Designing a minibinder against a bacterial sensory transduction regulator family protein

The chemical problem at this site was its mixed surface. Carboxylates lay among nonpolar side chains, histidines, an arginine and exposed backbone, so a binder had to cover the greasy parts without stripping water from polar groups that it could not pair. The target was a bacterial sensory transduction regulator family protein, possibly a single domain of it, and the binder was a 79-residue minibinder. All structures and binding outcomes here were computed, and none was checked by experiment.

Target sequence: MHFEQIRTHLTRAGFHLTVHDENVICIELSLEQGTRHQAIFLSELEDDDGRPFVRVSTAIAPTTGLDARRALAFNWESHVGYLAIGDLDGVPYLQLCENRPAETLDAAELQRLVMEIGGVGDRMERVLSADGDLL

Starting binder sequence: QSLLAIEILMKIIKDPKNFKELMDALKEAKSKINSDNHSPKFVELKFEGKTVRYSLTYLLSKVRRYNPEAKEELDKILQ

The predicted pose of the binder on its target:
């Protein structure tokens, strides 16, 4: 999918989108009948050959106080999503991410990926905000 | 020291005095960005003698998530 088509598809699927940066879309994912929200970022990337990729990500928590070794251990066990450090508004955040080549990403898979990253990110955030021993 | 920045934010959001200060800081940050789009897009919050920096985008999302009763006040800030 071209990045411009992503905005149209996600709007038609009922997501609320904003442009966060030139190549970054932010969507507000509404969960549990609108009582919970998760911000999801879609970023356009390119590999060294100019092939387009889409990164779907959500900011879990600022990195202050986090144990990076436990984050790396999470990645080893993870089935969907990897944890990374990435800046959001100039602040380093622990981010849950998943990357796909744009060529193989269709509208149905994009929506499923958004929902999965949102769901896993929501659960990780709940654990970190209630206990802080997870990471 | 094991208190995470997200735990600090949750304590701020759940305490009415600290939450009022958070909302005032969001208003000020948004006002500065509206006046000068090169203004910082983050907010520094103090809690128990510590200063923690948070993304404005992240703060707006977490206020919506953890204090949905503040929606109208938050929407006014975003105007």
């Amino acid at each position: 999918m071209h990045f411009e088509q992503i905005r149209t598809h996600l709007t038609r699927a009922g997501f609320h989108l904003t442009v966060h940066d030139e190549n970054v879309i932010c969507i507000e994912l509404s969960l549990e009948q609108g009582t919970r929200h998760q911000a999801i970022f879609l970023s356009e990337l390119e590999d060294d050959d100019g092939r387009p990729f889409v990164r779907v990500s959500t900011a879990i928590a600022p990195t202050t106080g986090l144990d990076a070794r436990r984050a790396l251990a999470f990645n080893w066990e993870s089935h969907v999503g990897y944890l990374a450090i990435g800046d959001l508004d100039g602040v380093p955040y622990l981010q849950l991410c998943e990357n796909r080549p744009a060529e193989t990403l269709d509208a149905a898979e994009l929506q499923r990926l958004v929902m999965e990253i949102g769901g896993v990110g929501d659960r990780m955030e709940r654990v970190l905000s209630a206990d802080g021993d997870l990471l | 020291q094991s208190l995470l920045a997200i735990e600090i934010l949750m304590k701020i959001i759940k305490d009415p005095k600290n939450f009022k200060e958070l909302m005032d800081a969001l208003k000020e940050a948004k006002s500065k960005i509206n006046s000068d789009n090169h203004s910082p897009k983050f907010v520094e919050l103090k809690f128990e003698g510590k200063t923690v920096r948070y993304s404005l985008t992240y703060l707006l999302s977490k206020v919506r998530r953890y204090n949905p009763e503040a929606k109208e006040e938050l929407d006014k800030i975003l105007q």

In the starting model, binder L4, A5 and I6 lay against the target's 61 to 66 stretch and the helix carrying E125, L128 and S129. Binder F42 and R53 rested on target V91, while binder S55 and T57 hydrogen-bonded to target D89. Further along the binder, Y58 covered target A59 through P62 and Y93, and K62, R65 and Y66 converged on target E125. A script chose the substitutions, each time applying them to the working design, meaning the best one so far.

The first variant, S55W with Y66H, was predicted to strongly disfavor binding to the target. Binder S55 had sat against target L88, D89 and Y93, with a hydrogen bond to D89, and binder Y66 had hydrogen-bonded to target E125. The variant could not be placed reliably, so its own contacts were unknown. An indole may have been too large for the serine's space, or histidine too short to reach the glutamate. Neither was kept.

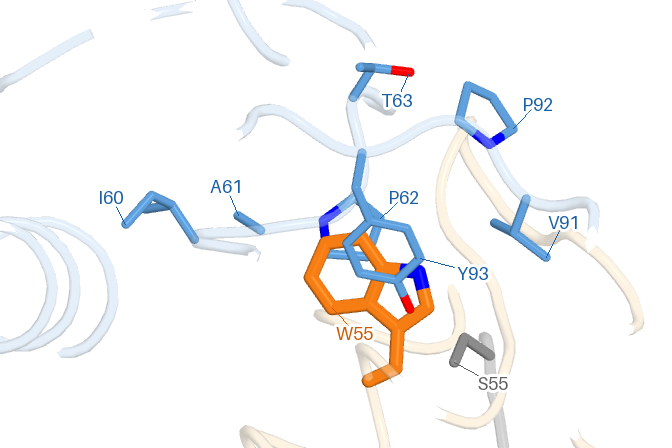
S55W laid onto the earlier pose near target P62, V91 and Y93, with the old side chain gray, the new one orange and target residues blue. These views use one predicted model apiece and draw its polar contacts as dashes; some don't hold up in repeat predictions, and the text doesn't count them.

Next came F42N with T57Y, and the modelled hold on the target was much looser. Binder T57 had touched target H20 and F41 and bonded to D89 through both side chain and backbone, whereas tyrosine kept only the H20 contact. Binder N42 gave up target V91 for a hydrogen bond to the D89 backbone, and binder I6 came away from target L128 and S129. New hydrogen bonds elsewhere did not compensate. Losing threonine's fit to D89 was a plausible cause, though the pair was rejected without being separated.

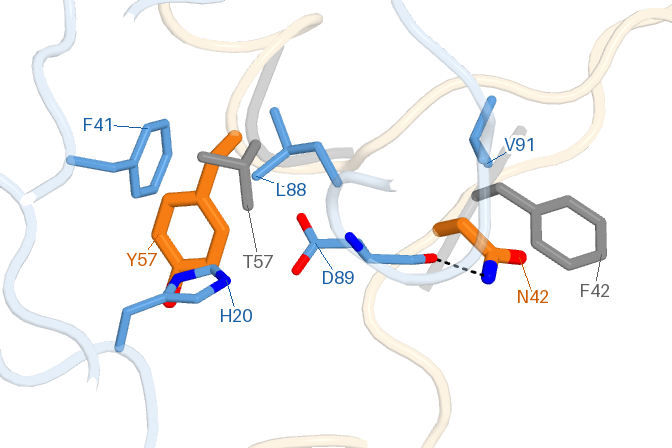
T57Y and F42N beside target H20, F41, D89 and V91.

Predicted binding strength for L3V with E7Y was far lower than for the working design. Binder L3 had made no lasting contact, and E7 had only grazed target L128 and S129. No trustworthy pose emerged, and such sparse starting contacts did not explain the result. Both were dropped.

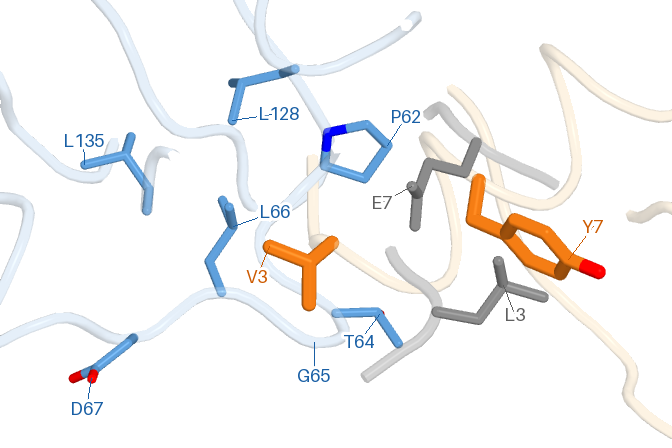
E7Y and L3V laid onto the earlier pose near target T64, G65, L66 and L128.

When I6N and Y54R were introduced, the complex was predicted to be much weaker, and the pair was discarded. Binder I6 had nestled among target A61, E125, L128 and S129, and binder Y54 had leaned on target P62. The variant had no dependable placement. Both substitutions put polar groups where a hydrocarbon chain or ring had covered the target, which probably made those surfaces costlier to bury.

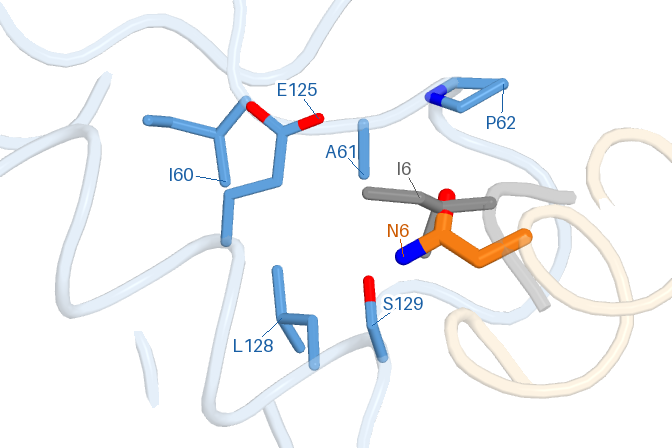
I6N among target A61, P62, E125, L128 and S129.

The computed outcome for S61W, against the working design, was a wash. Binder S61 had scarcely reached target A39, while tryptophan spread over C26, E28 and A39. Binder E7 and R65 also picked up hydrogen bonds to target backbone. There seemed to be room for a large ring here, but the extra contact brought no clear benefit, and serine stayed.

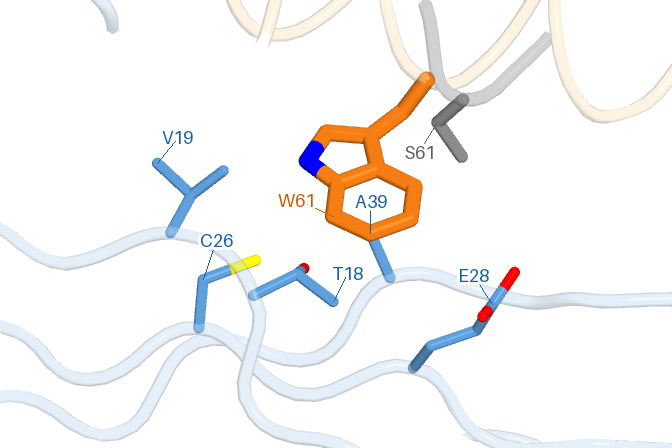
S61W beside target C26, E28 and A39.

Together, E7L and L56V were predicted to weigh heavily against binding, and neither was retained. Binder E7 had been at the fringe of target L128 and S129, and binder L56 at the fringe of D89. The model could not settle on a pose. Valine is a poorer helix former than leucine and might have disturbed the start of the binder's third helix, but the contacts offered no explanation.

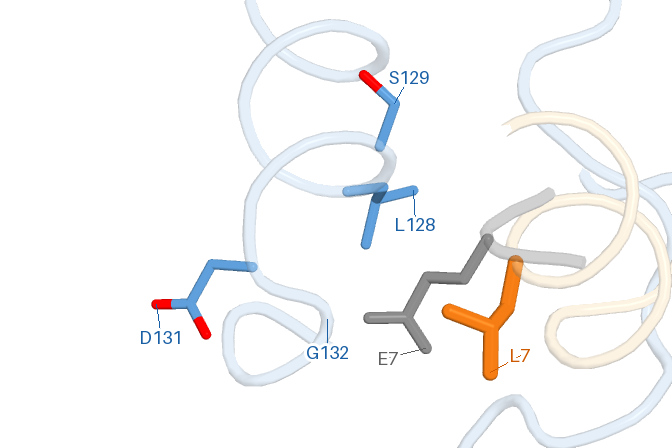
E7L laid onto the earlier pose near target L128, S129, D131 and G132.

With R53W alone, the expected grip on the target was looser. Binder R53 had lain against target V91, which tryptophan only brushed, and binder I6 lost its contact with target L128. Arginine's flexible stem may have followed the valine's surface better than a rigid ring could, despite the ring being more hydrophobic. Arginine remained.

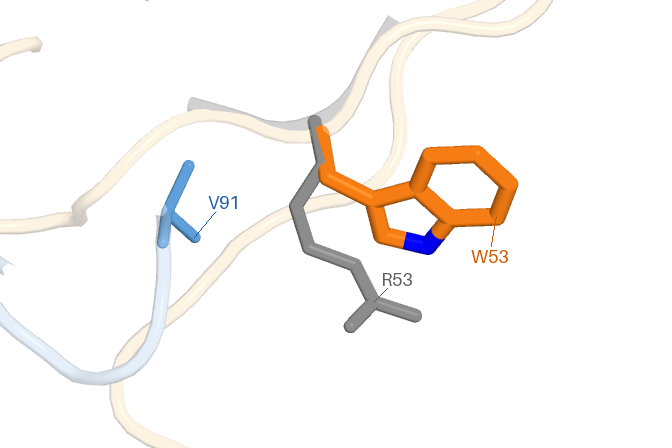
R53W next to target V91.

For Q1A with L3I, binding was computed to be weaker than for the working design. Neither binder position held a persistent contact with the target before or after, so the contacts left this loss unexplained. The original residues stayed.

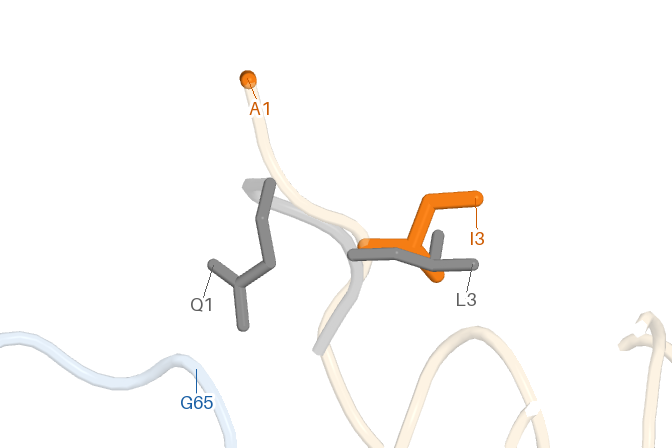
L3I and Q1A near target G65.

Introducing F42I and R64E gave a much weaker predicted complex. Binder I42 still touched target V91, as phenylalanine had. Binder R64 had been loosely near target E28 and H37, and its replacement hydrogen-bonded to H37 but brought a negative charge close to E28. Binder I6 also lost target E125 and S129, and binder R53 lost V91. Repulsion between the glutamates may have contributed, and the pair was rejected.

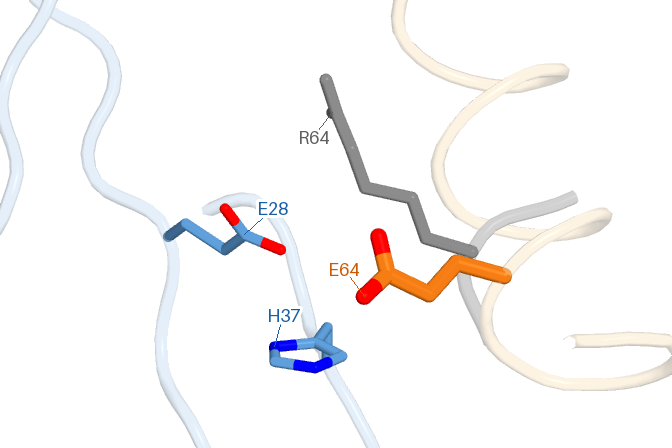
R64E beside target E28 and H37.

Measured against the working design in the calculations, L4N was a predicted gain. Binder L4 had rested on target G65 and L66, while asparagine instead hydrogen-bonded to the backbone of target G132. Binder R65 added bonds to the backbones of target H37 and D122, although binder I6, M10 and F42 each gave up some packing. A small amide that could pair with exposed backbone apparently suited this loop better than leucine did. L4N entered the working design.

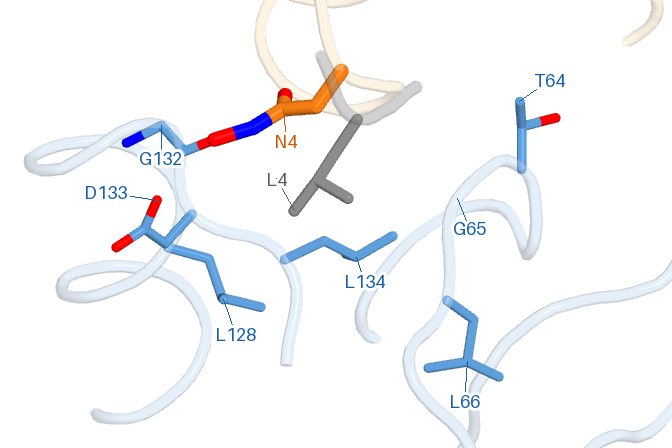
L4N near target G65, L66, L128 and G132.

The combination of N4H and Y66L was predicted to disfavor binding. Binder H4 kept the bond to the target's G132 backbone, added one to G65 and lay against L66. Binder L66, however, lost tyrosine's hydrogen bond to target E125 and its contact with S129, and binder R65 lost its bonds to target H37, Q38 and the D122 backbone. The losses around position 66 looked the likelier cause, since leucine has no donor to offer a carboxylate. Neither substitution went forward.

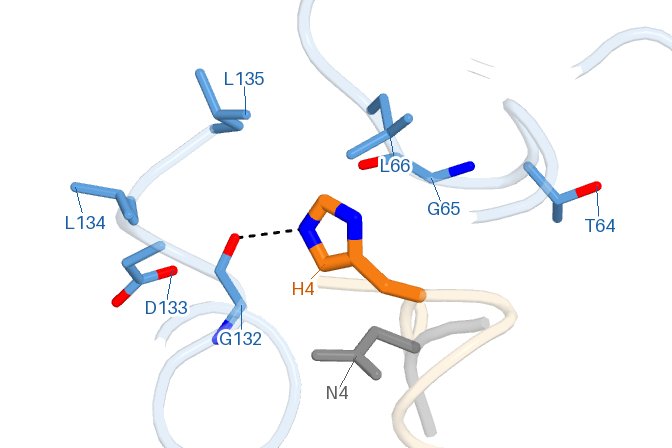
N4H among target G65, L66 and G132.

Y58F came next, and the modelled hold was neither tighter nor looser. In this working design, binder Y58 had covered target A59 and Y93. Phenylalanine kept both and reached A61, suggesting that the ring mattered more than the hydroxyl. With no clear advantage, the substitution was not adopted.

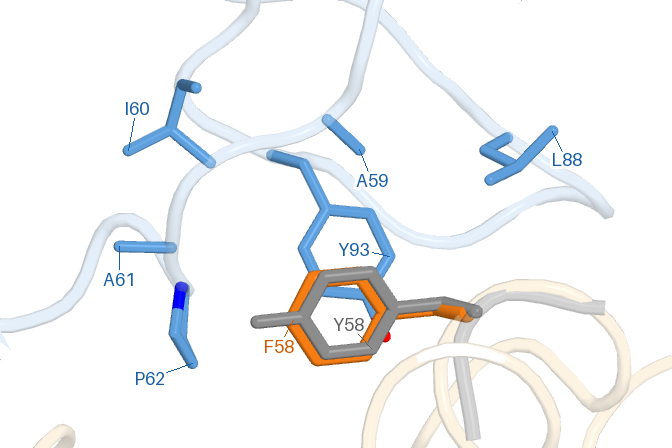
Y58F beside target A59, A61 and Y93.

Predicted binding strength for R65K with K71R was higher than for the working design. Binder K65 preserved arginine's salt bridges to target D122 and E125 and its hydrogen bond to Q38, and it lay against H37, still near the like-charged R36. Binder R71 formed a hydrogen bond to target H37, where lysine had made no regular contact. Binder N4 also bonded to the backbone of target L128, and binder F42 and Y54 regained V91 and P62. Either substitution could have been responsible, and both were carried forward.

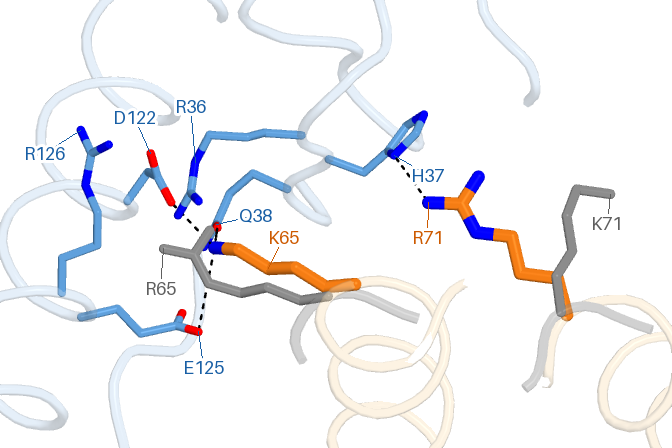
R65K and K71R near target R36, H37, Q38, D122 and E125.

When F42K and Y54F were introduced, the computed complex was weaker. Binder K42 still reached target V91 and added G90, but binder F54 only skimmed the P62 surface that tyrosine had covered. Despite some new contacts, binder N4 lost its bond to target L128, R53 lost target V91 and Y58 lost target I60. A subtle shift in how the binder's strands sat may have been to blame, and the pair was set aside.

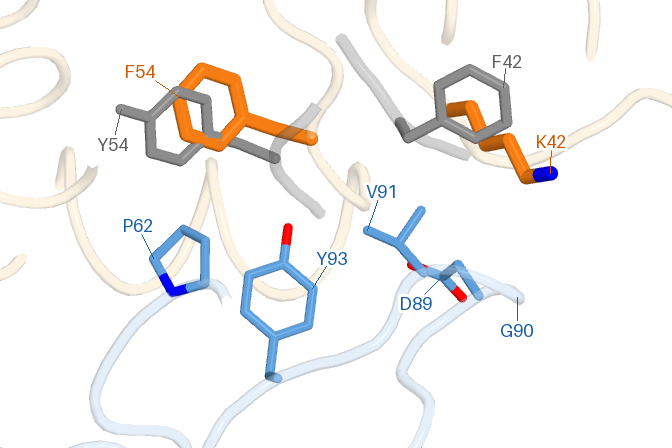
F42K and Y54F near target P62, G90, V91 and Y93.

The predicted outcome for S55Y with T57V, relative to the working design, was a large loss. Binder S55 and T57 had both offered a hydroxyl to target D89, and without them no credible pose was found. Valine has roughly threonine's shape but cannot make that side-chain bond, while tyrosine holds its hydroxyl much farther out than serine does. Disruption around D89 was the natural inference. Both were discarded.

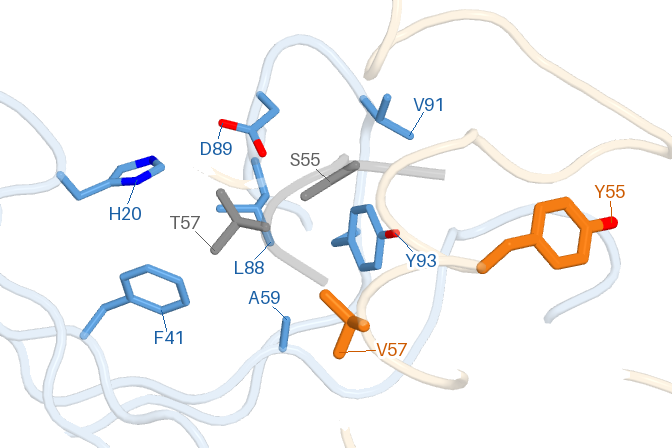
T57V and S55Y laid onto the earlier pose near target H20, F41, D89 and Y93.

Paired in the binder, K50Q and Y58F were predicted to favor binding. Position 50 stayed clear of the target throughout. Binder F58 kept tyrosine's packing on target A59, I60 and Y93 but gave up its hydrogen bond to the I60 backbone, and binder R71 lost its bond to target H37. The contacts did not explain the gain, and since Y58F alone had been neutral in an earlier background, neither substitution could be given the credit. Both joined the working design.

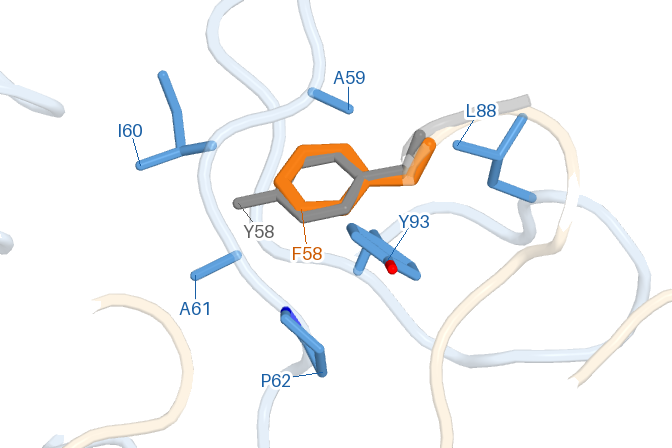
Y58F beside target A59, I60 and Y93.

After F42Y and K65E, the predicted hold on the target was far looser. Binder Y42 stayed on target V91. Binder E65 gained a salt bridge to target R36, but it now faced D122 and E125 with a like charge where lysine had paired with them, and it lost the bond to Q38. Binder Y66 lost its bonds to target R36 and E125, and binder N4 its bond to L128. The charge reversal was the probable cause, and neither substitution was kept.

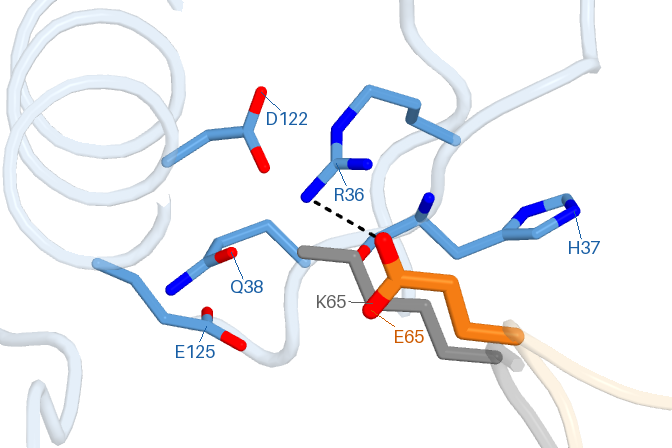
K65E among target R36, H37, Q38, D122 and E125.

Expected binding strength for I13L with E28K was level with the working design. Neither binder position engaged the target before or after, which fitted the result, although binder R64 did settle against the target's own E28. The pair was not adopted.

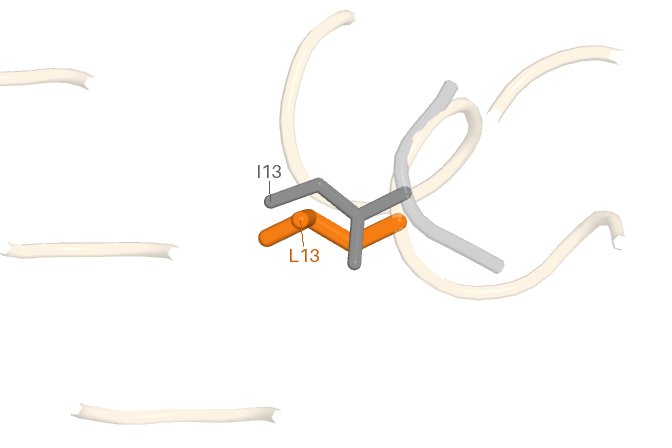
I13L, with no target residue close enough to be drawn.

When S31K and V52I were introduced, the modelled complex was essentially no different. Binder position 31 remained out of contact, and I52 rested on target P62 just as valine had. The extra carbon seemed tolerated but unhelpful, so the working design was unchanged.

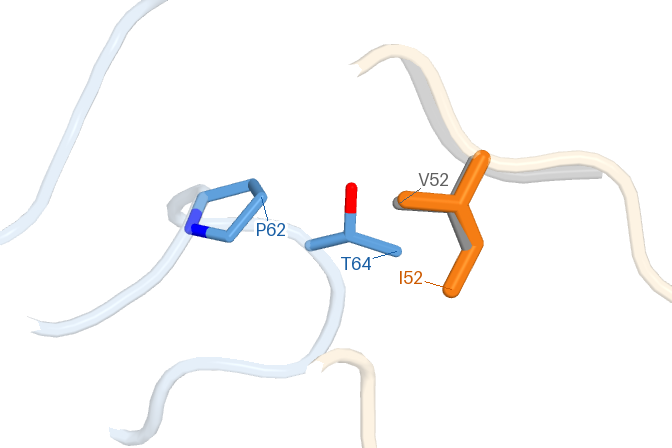
V52I next to target P62 and T64.

The best design overall carried L4N, K50Q, Y58F, R65K and K71R. It was predicted to bind far better than the starting design, and its interface was modelled with confidence.

Final binder sequence: QSLNAIEILMKIIKDPKNFKELMDALKEAKSKINSDNHSPKFVELKFEGQTVRYSLTFLLSKVRKYNPEAREELDKILQ

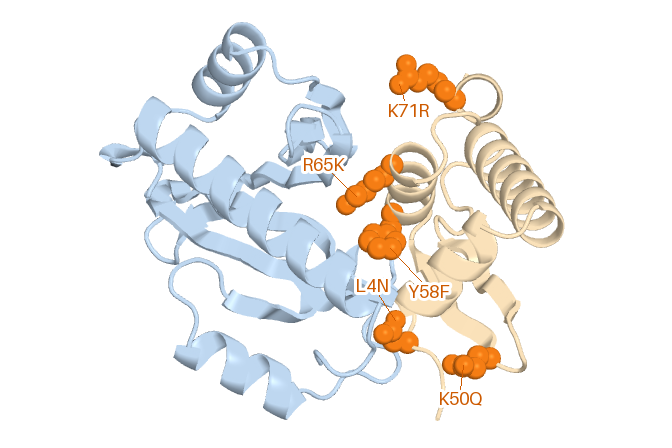
The whole final complex, with the target pale blue, the binder pale orange and the side chains that differ from the start shown as orange spheres.

Taken together, the predictions favored small hydroxyl side chains at binder positions 55 and 57, paired with target D89, and a positive charge at 65 facing target D122 and E125, supported by binder K62 and Y66. They favored asparagine over leucine at binder position 4, where it could bond to target backbone. The nonpolar contacts in the preferred models came from binder I6 on target A61, L128 and S129, an aromatic ring at 58 on target A59, I60 and Y93, binder A5, V52 and Y54 on target P62, and binder F42 and R53 on target V91.

The predictions argued against bulky rings at binder positions 53, 55 and 57, acids at 64 or 65 near the target's carboxylates, polar replacements for I6 or Y54, and removing Y66. Apart from R53W, those warnings came from paired substitutions and remained inferences. Extra bulk at 52 or 61 earned no clear benefit, while variants altering the lightly engaged positions 3 and 7 fared poorly, so a lack of contacts did not make a position safe to change.